# An antibody Fv against a UTRA domain: side chains at the interface

The site on this UTRA domain-containing protein, from Hyphomicrobiales, posed a problem of mixed chemistry. Nonpolar side chains on short helices lay among charged residues and next to a glycine-rich loop with few side chains to grip. A binder had to cover the greasy surface while accommodating the polar groups around it.

Target sequence: MPVEIDRPVAGDEVVLLERTTPQRYREWLIALTGGIEGVPAEIRNRIPAPEEELKTLLARMLPGDELWLARSRRFEPTALIGNRGIAVVRNGHAVWYRIGMHH

Starting design: VH: EVQLVQSGAEVKKPGSSVKVSCKASGGTLSSVGFNWVRQAPGQGLEWMGGILRFLGVSNYAQKFQGRVTITADESTSTAYMELSSLRSEDTAVYFCARNYLLGHKWFEIWGQGTMVTVSS VL: QSVLTQPPSASGTPGLRVTISCSGSSSNIGKGTVNWYQHLPGTAPKLLIHSNNKRPSGVPDRFSGSKSGTSASLAISGLQSEDEADYYCAASQFLGLKEVFGGGTKLTVL

A model of the two together, with the target as the first chain:
Amino acid sequence: MPVEIDRPVAGDEVVLLERTTPQRYREWLIALTGGIEGVPAEIRNRIPAPEEELKTLLARMLPGDELWLARSRRFEPTALIGNRGIAVVRNGHAVWYRIGMHH
Amino acid sequence: EVQLVQSGAEVKKPGSSVKVSCKASGGTLSSVGFNWVRQAPGQGLEWMGGILRFLGVSNYAQKFQGRVTITADESTSTAYMELSSLRSEDTAVYFCARNYLLGHKWFEIWGQGTMVTVSS
Amino acid sequence: QSVLTQPPSASGTPGLRVTISCSGSSSNIGKGTVNWYQHLPGTAPKLLIHSNNKRPSGVPDRFSGSKSGTSASLAISGLQSEDEADYYCAASQFLGLKEVFGGGTKLTVL
């Protein structure tokens, strides 16, 4: 089986942080890296839209689903334990999760 | 621990292309960059280019612009470097390397290297 | 034809200190971070110093790095025979989307 970037999850496997959008998720990851202000415009202009980066995750959404910033339940970033990502939330529960950053 | 395993040695004729693979094992996802560095015989390390996965963007050293393409396949955890219009001076060991964590600006994990020989 | 200039060779005596210089410009070292790699031919390069002066886990504290203006330096104290290798400085910018390497320094331990 191919390794999938989007993982099915049970609702208690991740901790939901806040409702989000593809654009806000990208901004959140960029802020965690220290920003891209110094990257030349010719490189920045080749960055695809956030929706294109998330297209397979977005394709899993049903009407009424939400996107949430999320983290792993075990989360000790100073000890390099856990991850941050984005979840598809259905009826208040995470059903799909994509890791954006490992700690 | 994540390991990078590269495809085997290749012998190519001038004017052809080579595509070297680099497979990450021991991990399922990476939001970091993959980079390619080569070393020709008797020469130092030379950065060719890289791809920053979480932004979907690549960049190449000017010397290789137009001849190199770096891609990644998330479903197989494999990065690729394809170098076209090969010349004898492209004979080198080609290494893949990646950043350990998102936003790290150094190459902590390296593949074992792939020898590419370009000769008639 | 390296962008960063290193001496092609260096030598040191076991137990003593050696330094390896790396000279760049405002467009690379001046704007970026400097990393150092140890390379034994036939093997993959190994990260020694990142972020100008930080050691990753597993690198002995006898290795140290510094950066000043457009130049950088790697110092090895308590020199050991196993330190005989090639050493490369590299300058990184733009989240790693731009890298330049020095020409390398072959260190001999006498």

All structures and binding effects here were computed rather than measured, so they may be mistaken. Numbering runs sequentially along each chain and follows no antibody scheme. Binder residues carry a VH or VL label, and all others belong to the target.

At the start, CDR-H2 lay against the target's helices, with a salt bridge from VH Arg53 to Glu53. CDR-L3 covered the loop from Ile36 to Pro40, and VH Leu102 in CDR-H3 rested on Met101. Each step made one change to the running best, initially this design.

## CDR-L3 and CDR-H2 against the loop and helices

Step 1 was VL L95I, at a CDR-L3 leucine that packed on Ile36. Predicted binding was reduced. The isoleucine kept no steady hold on the target, although contacts appeared elsewhere, including a hydrogen bond from VH Asn59 to Arg46. Moving the branch closer to the backbone probably left the side chain the wrong shape to meet Ile36.

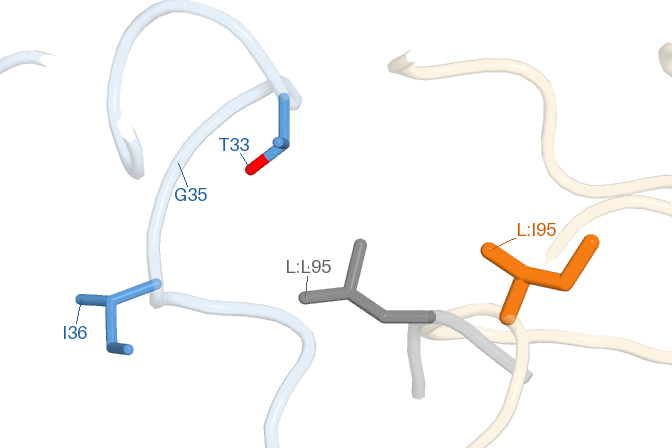
VL L95I near Thr33, Gly35 and Ile36, with the old side chain in gray, the new one in orange and target residues in blue. These views use one predicted model apiece and draw its polar contacts as dashes; the text goes by what most predictions agree on, which may be fewer bonds.

Step 2, VH V57S, replaced a CDR-H2 valine that lay against Ile43, Arg46 and Ile47. Predicted binding was greatly reduced, and the complex could not be modelled with confidence. A small hydroxyl side chain was presumably a poor substitute for valine's methyl groups among the isoleucines.

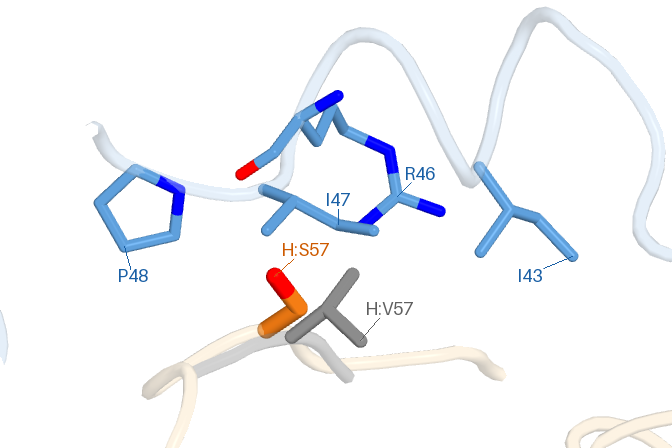
VH V57S laid onto the earlier design's pose, with Ile43, Arg46, Ile47 and Pro48.

In step 3, VL L95V shortened the leucine that touched Ile36. This reduced predicted binding. The valine had no lasting target contact, while VL Leu97 picked up Ile43 and VL Lys98 formed a salt bridge with Glu42. Those gains apparently did not make up for the lost reach.

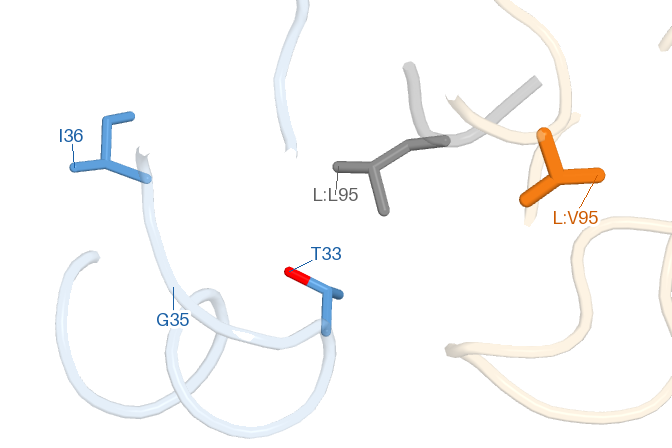
VL L95V beside Thr33, Gly35 and Ile36.

Step 4 tried VL L95H at the same Ile36 contact, and predicted binding was reduced. The histidine did reach the loop, packing on Gly35 and Ile36 and hydrogen-bonding to the Gly35 backbone. Reach alone therefore seemed insufficient, perhaps because a polar ring costs more to strip of water than leucine does.

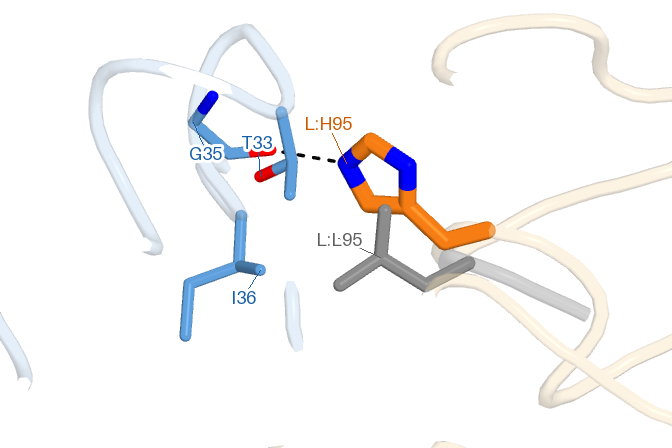
VL L95H with Thr33, Gly35 and Ile36.

Step 5 moved to the neighboring residue with VL F94L, where the phenylalanine lay across Gly38, Val39 and Pro40. The result was reduced predicted binding and no reliable placement of the binder. A flat ring may cover glycine and proline better than a branched chain can.

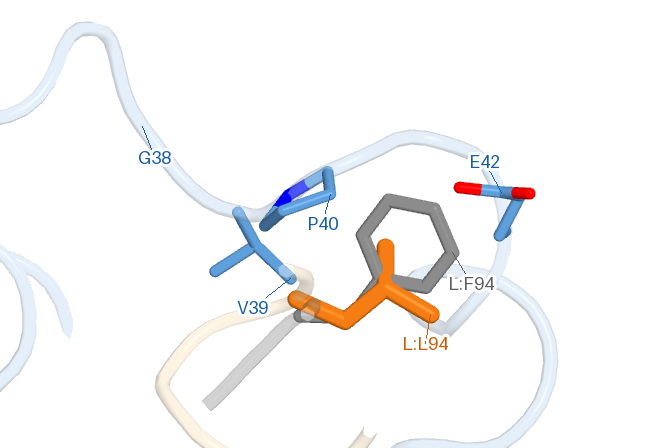
VL F94L near Gly38, Val39, Pro40 and Glu42.

VH V57Y, in step 6, put a large ring where valine met Ile43, Arg46 and Ile47. Predicted binding was sharply reduced, and the binding mode was left uncertain. Together with the serine result, this suggested a snug nonpolar space that tyrosine overfilled.

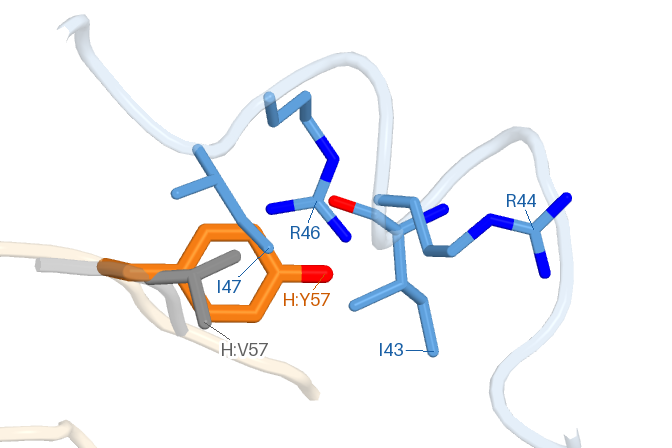
VH V57Y laid onto the earlier design's pose, with Ile43, Arg44, Arg46 and Ile47.

Step 7 was VH N59F, at a CDR-H2 asparagine resting on Ile43. It greatly reduced predicted binding and gave no trustworthy complex. The ring may have been too bulky, and it could not offer the hydrogen bond to Arg46 that asparagine made in some other variants.

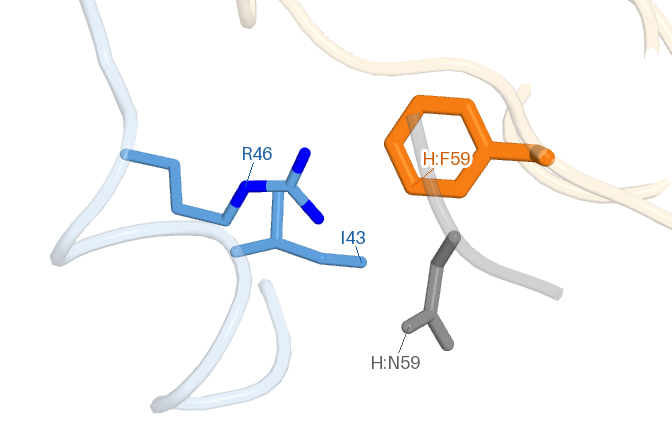
VH N59F beside Ile43 and Arg46.

In step 8, VH F54G removed the CDR-H2 ring that packed on Leu29. Predicted binding was reduced by a wide margin, with no dependable pose to inspect. Glycine likely both uncovered the helix surface and loosened the binder's loop. The starting design remained the running best.

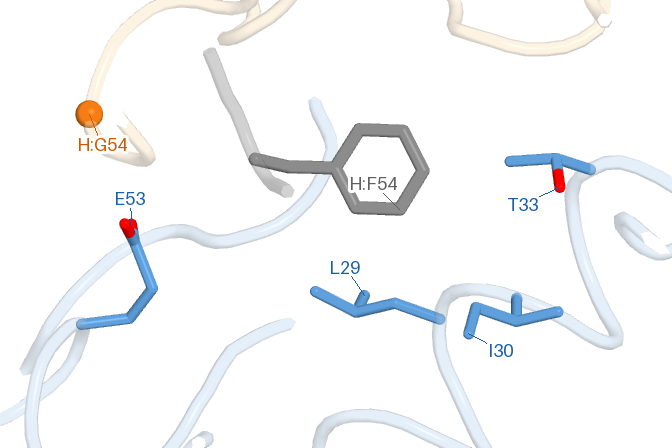
VH F54G laid onto the earlier design's pose, with Leu29, Ile30, Thr33 and Glu53.

## CDR-H3 and the surface from Leu29 to Pro40

Step 9, VH G103K, added a side chain at a CDR-H3 glycine with no steady target contact. Predicted binding was improved, and this became the running best. The pose shifted, and the backbone of VH Lys103 hydrogen-bonded to that of Leu32. Hydrogen bonds also formed from VH Thr28 to His102 and from VH Asn59 to Arg46. No salt bridge to the lysine appeared, so the benefit may have come from loop shape more than charge.

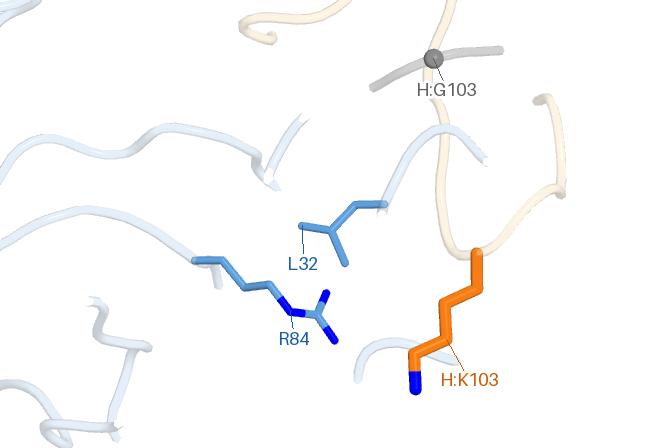
VH G103K with Leu32 and Arg84, the old binder laid onto the new pose.

Step 10 was VL F94I, at a ring that now touched Val39 and Pro40. Predicted binding was reduced relative to the new running best. Isoleucine kept those partners and added Ile36, but VH Tyr100 lost its packing on Leu80 and His103. As with leucine here, an aliphatic side chain seemed unable to replace the ring, which may help seat the whole binder.

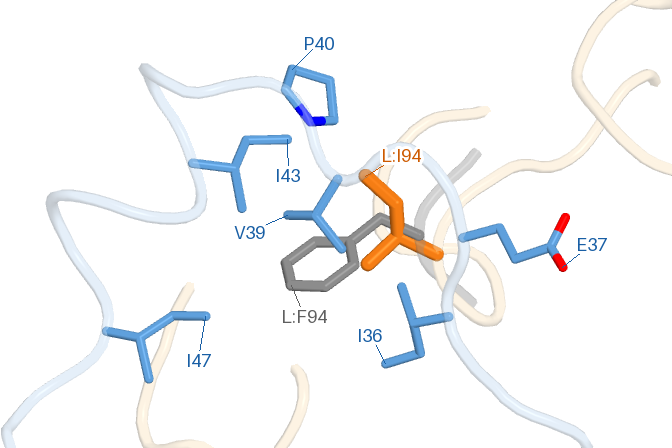
VL F94I among Ile36, Val39, Pro40 and Ile43.

For step 11, VL L95Y replaced the leucine, by then packed on Thr33 as well as Ile36. The change reduced predicted binding. Tyrosine preserved that packing and hydrogen-bonded to the backbone of Thr33 and Gly35, while VH Ser30 gained a backbone hydrogen bond with His102. The contacts did not explain the loss, though it echoed histidine's: a polar ring's extra bonds did not outperform leucine.

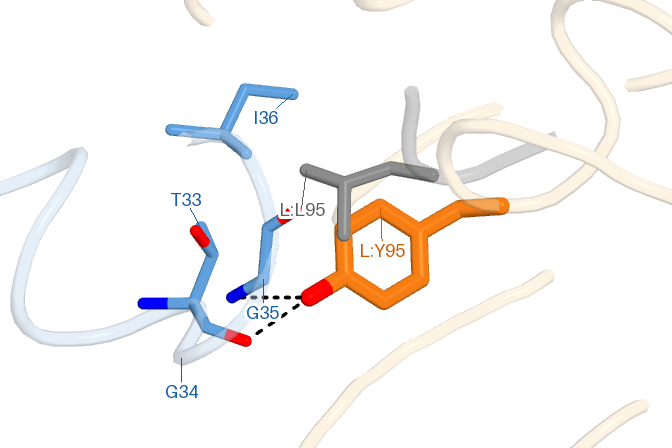
VL L95Y against Thr33, Gly34, Gly35 and Ile36.

Step 12, VH L55F, enlarged a CDR-H2 leucine set among Arg26, Ile30 and Ile47. Predicted binding was greatly reduced, and no convincing pose emerged. The space between these helical residues was probably too tight for a rigid ring.

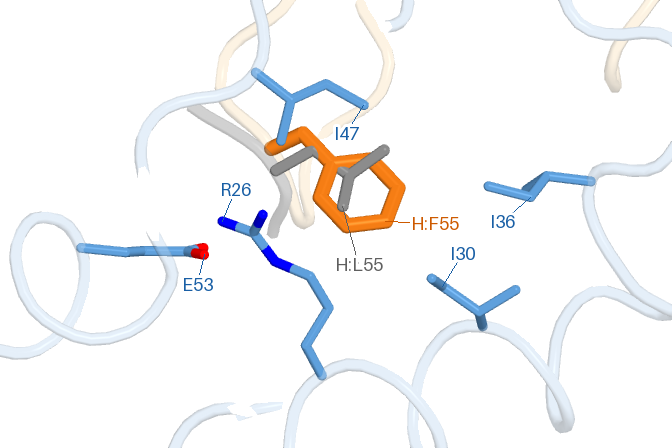
VH L55F with Arg26, Ile30, Ile36, Ile47 and Glu53.

Step 13 made the opposite swap next door, VH F54L, where the ring now covered Leu29, Ile30 and Thr33. Here predicted binding was reduced. Leucine held Leu29 and Thr33 but missed Ile30. Although VH Leu55 gained Ile36, VH Tyr100 left Leu80 and His103, and VL Leu95 left Thr33. Leucine cost less than glycine had, consistent with a position that rewards broad nonpolar coverage.

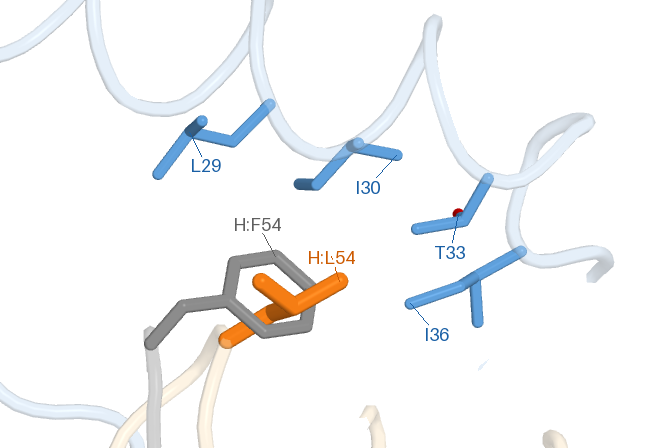
VH F54L beside Leu29, Ile30, Thr33 and Ile36.

In step 14, VL F94Y added a hydroxyl to the ring on Val39 and Pro40. Predicted binding was improved, and the change joined VH G103K in the running best. Tyrosine spread over Ile36, Gly38, Val39 and Pro40. It showed no hydrogen bond to the target, so fuller coverage of the loop by an aromatic side chain was the likelier reason.

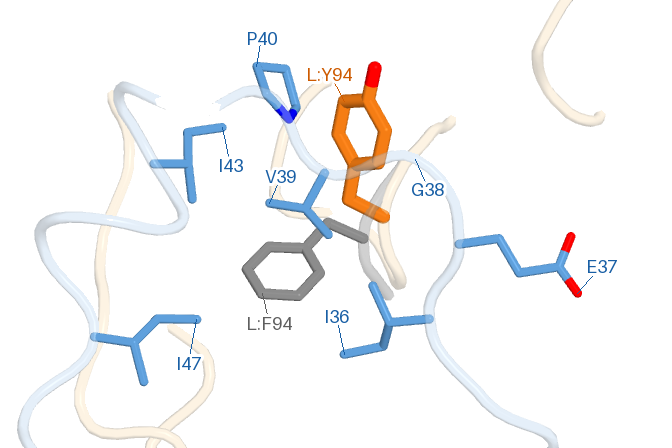
VL F94Y among Ile36, Gly38, Val39, Pro40 and Ile43.

Step 15, VL Y94R, exchanged that tyrosine, lying along Ile36 and Gly38 to Pro40, for a flexible cation. A large reduction in predicted binding followed. Arginine only grazed Gly38 and Pro40, and the pose moved. VH Leu102 traded Leu32 and His103 for Thr33, and VH Tyr100 lost its hydrogen bond to the His102 backbone. Despite nearby Glu37, this patch appeared to prefer a ring to a charge.

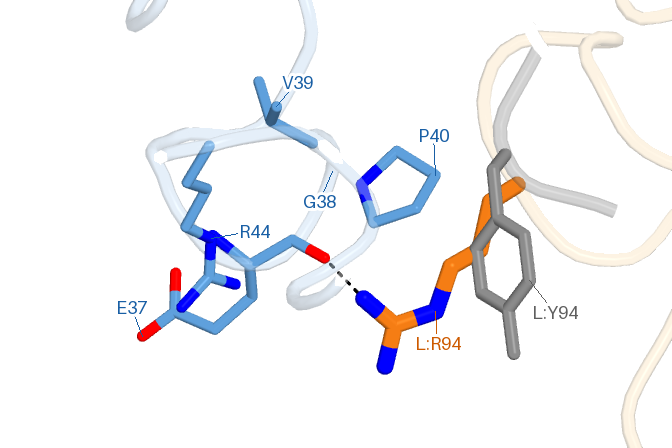
VL Y94R with Glu37, Gly38, Val39, Pro40 and Arg44, the old binder laid onto the new pose.

## The VH loops, the target's C-terminal end and Arg46

Step 16 was VH S31I, at a CDR-H1 serine that lightly brushed Met101. Predicted binding was reduced. The isoleucine found no stable partner, and although VH Leu101 gained Thr33, VH Tyr100 lost its packing on His102 and its hydrogen bonds to the backbone of His102 and His103. The added bulk may have displaced the target's C-terminal end.

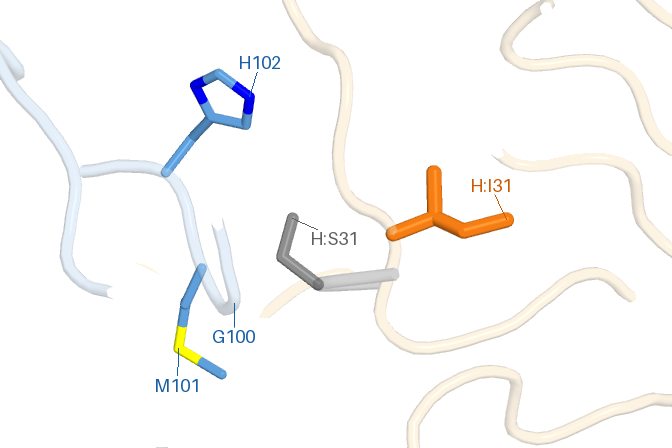
VH S31I near Gly100, Met101 and His102.

Step 17, VH S58P, altered a CDR-H2 serine whose backbone hydrogen-bonded to Arg46. This strongly reduced predicted binding and left the pose unresolved. Proline lacks an amide hydrogen and restricts the backbone, either of which could have broken that bond.

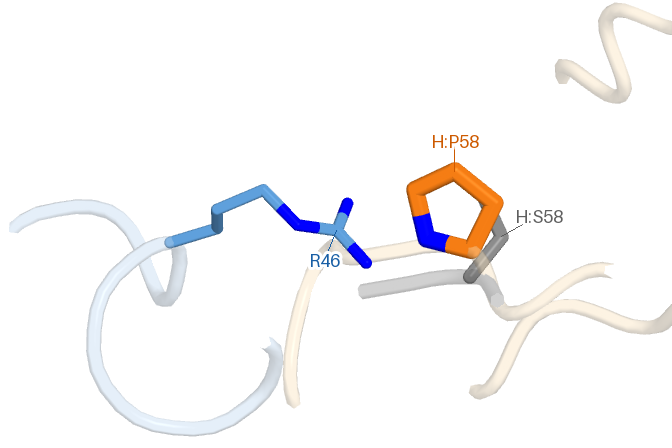
VH S58P beside Arg46.

Step 18, VH H104P, put proline at a CDR-H3 histidine that had no persistent contact with the target. Predicted binding was improved, and the change was kept. The proline made no steady contact either, but VH Lys103 now packed on Thr33 and VH Ser31 on His102. Meanwhile, VH Thr28 and VH Tyr100 lost their contacts with His102. This exchange did not clearly explain the gain, though proline may have stiffened CDR-H3 in a useful shape.

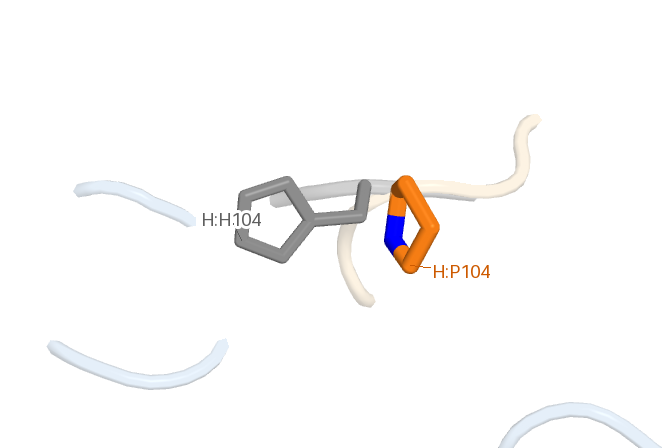
VH H104P, with no target residue close enough to be drawn.

## The assembled interface

The best design overall carried VH G103K, VH H104P and VL F94Y. Its predicted binding was greatly improved over the start, and its interface was modelled with confidence.

Final design: VH: EVQLVQSGAEVKKPGSSVKVSCKASGGTLSSVGFNWVRQAPGQGLEWMGGILRFLGVSNYAQKFQGRVTITADESTSTAYMELSSLRSEDTAVYFCARNYLLKPKWFEIWGQGTMVTVSS VL: QSVLTQPPSASGTPGLRVTISCSGSSSNIGKGTVNWYQHLPGTAPKLLIHSNNKRPSGVPDRFSGSKSGTSASLAISGLQSEDEADYYCAASQYLGLKEVFGGGTKLTVL

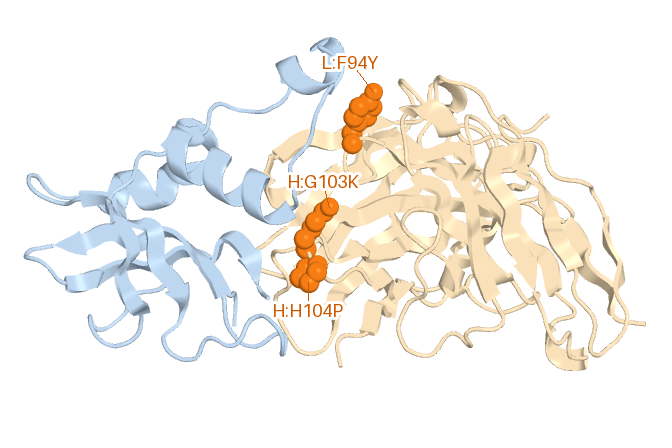
The whole final complex, with the target in pale blue, the binder in pale orange and the side chains that differ from the start as orange spheres.

## What this target wants from a binder

The predictions favored a closely fitted nonpolar CDR-H2: the broad ring of VH Phe54 over Leu29, Ile30, Thr33 and Met101, VH Leu55 among Arg26, Ile30 and Ile47, and compact VH Val57 against Arg46 and Ile47. Beside these, the VH Ser58 backbone and the VH Asn59 side chain hydrogen-bonded to Arg46. On the glycine-rich loop, they favored an aromatic residue at VL 94, with tyrosine the best of those tried, and leucine at VL 95.

In CDR-H3, the models preferred lysine at VH 103, backbone-bonded to Leu32, followed by proline at VH 104. VH Tyr100, Leu102 and Lys105 covered Leu32, Leu80, Met101 and His103 between them, but were never varied. Near His102, small polar VH Ser31 fared better than isoleucine.

The largest predicted penalties came from rings at VH 55, 57 or 59, glycine at VH 54, serine at VH 57, proline at VH 58 and arginine at VL 94. Aliphatic residues at VL 94, leucine at VH 54, and β-branched residues or polar rings at VL 95 were also disfavored, even when they added contacts.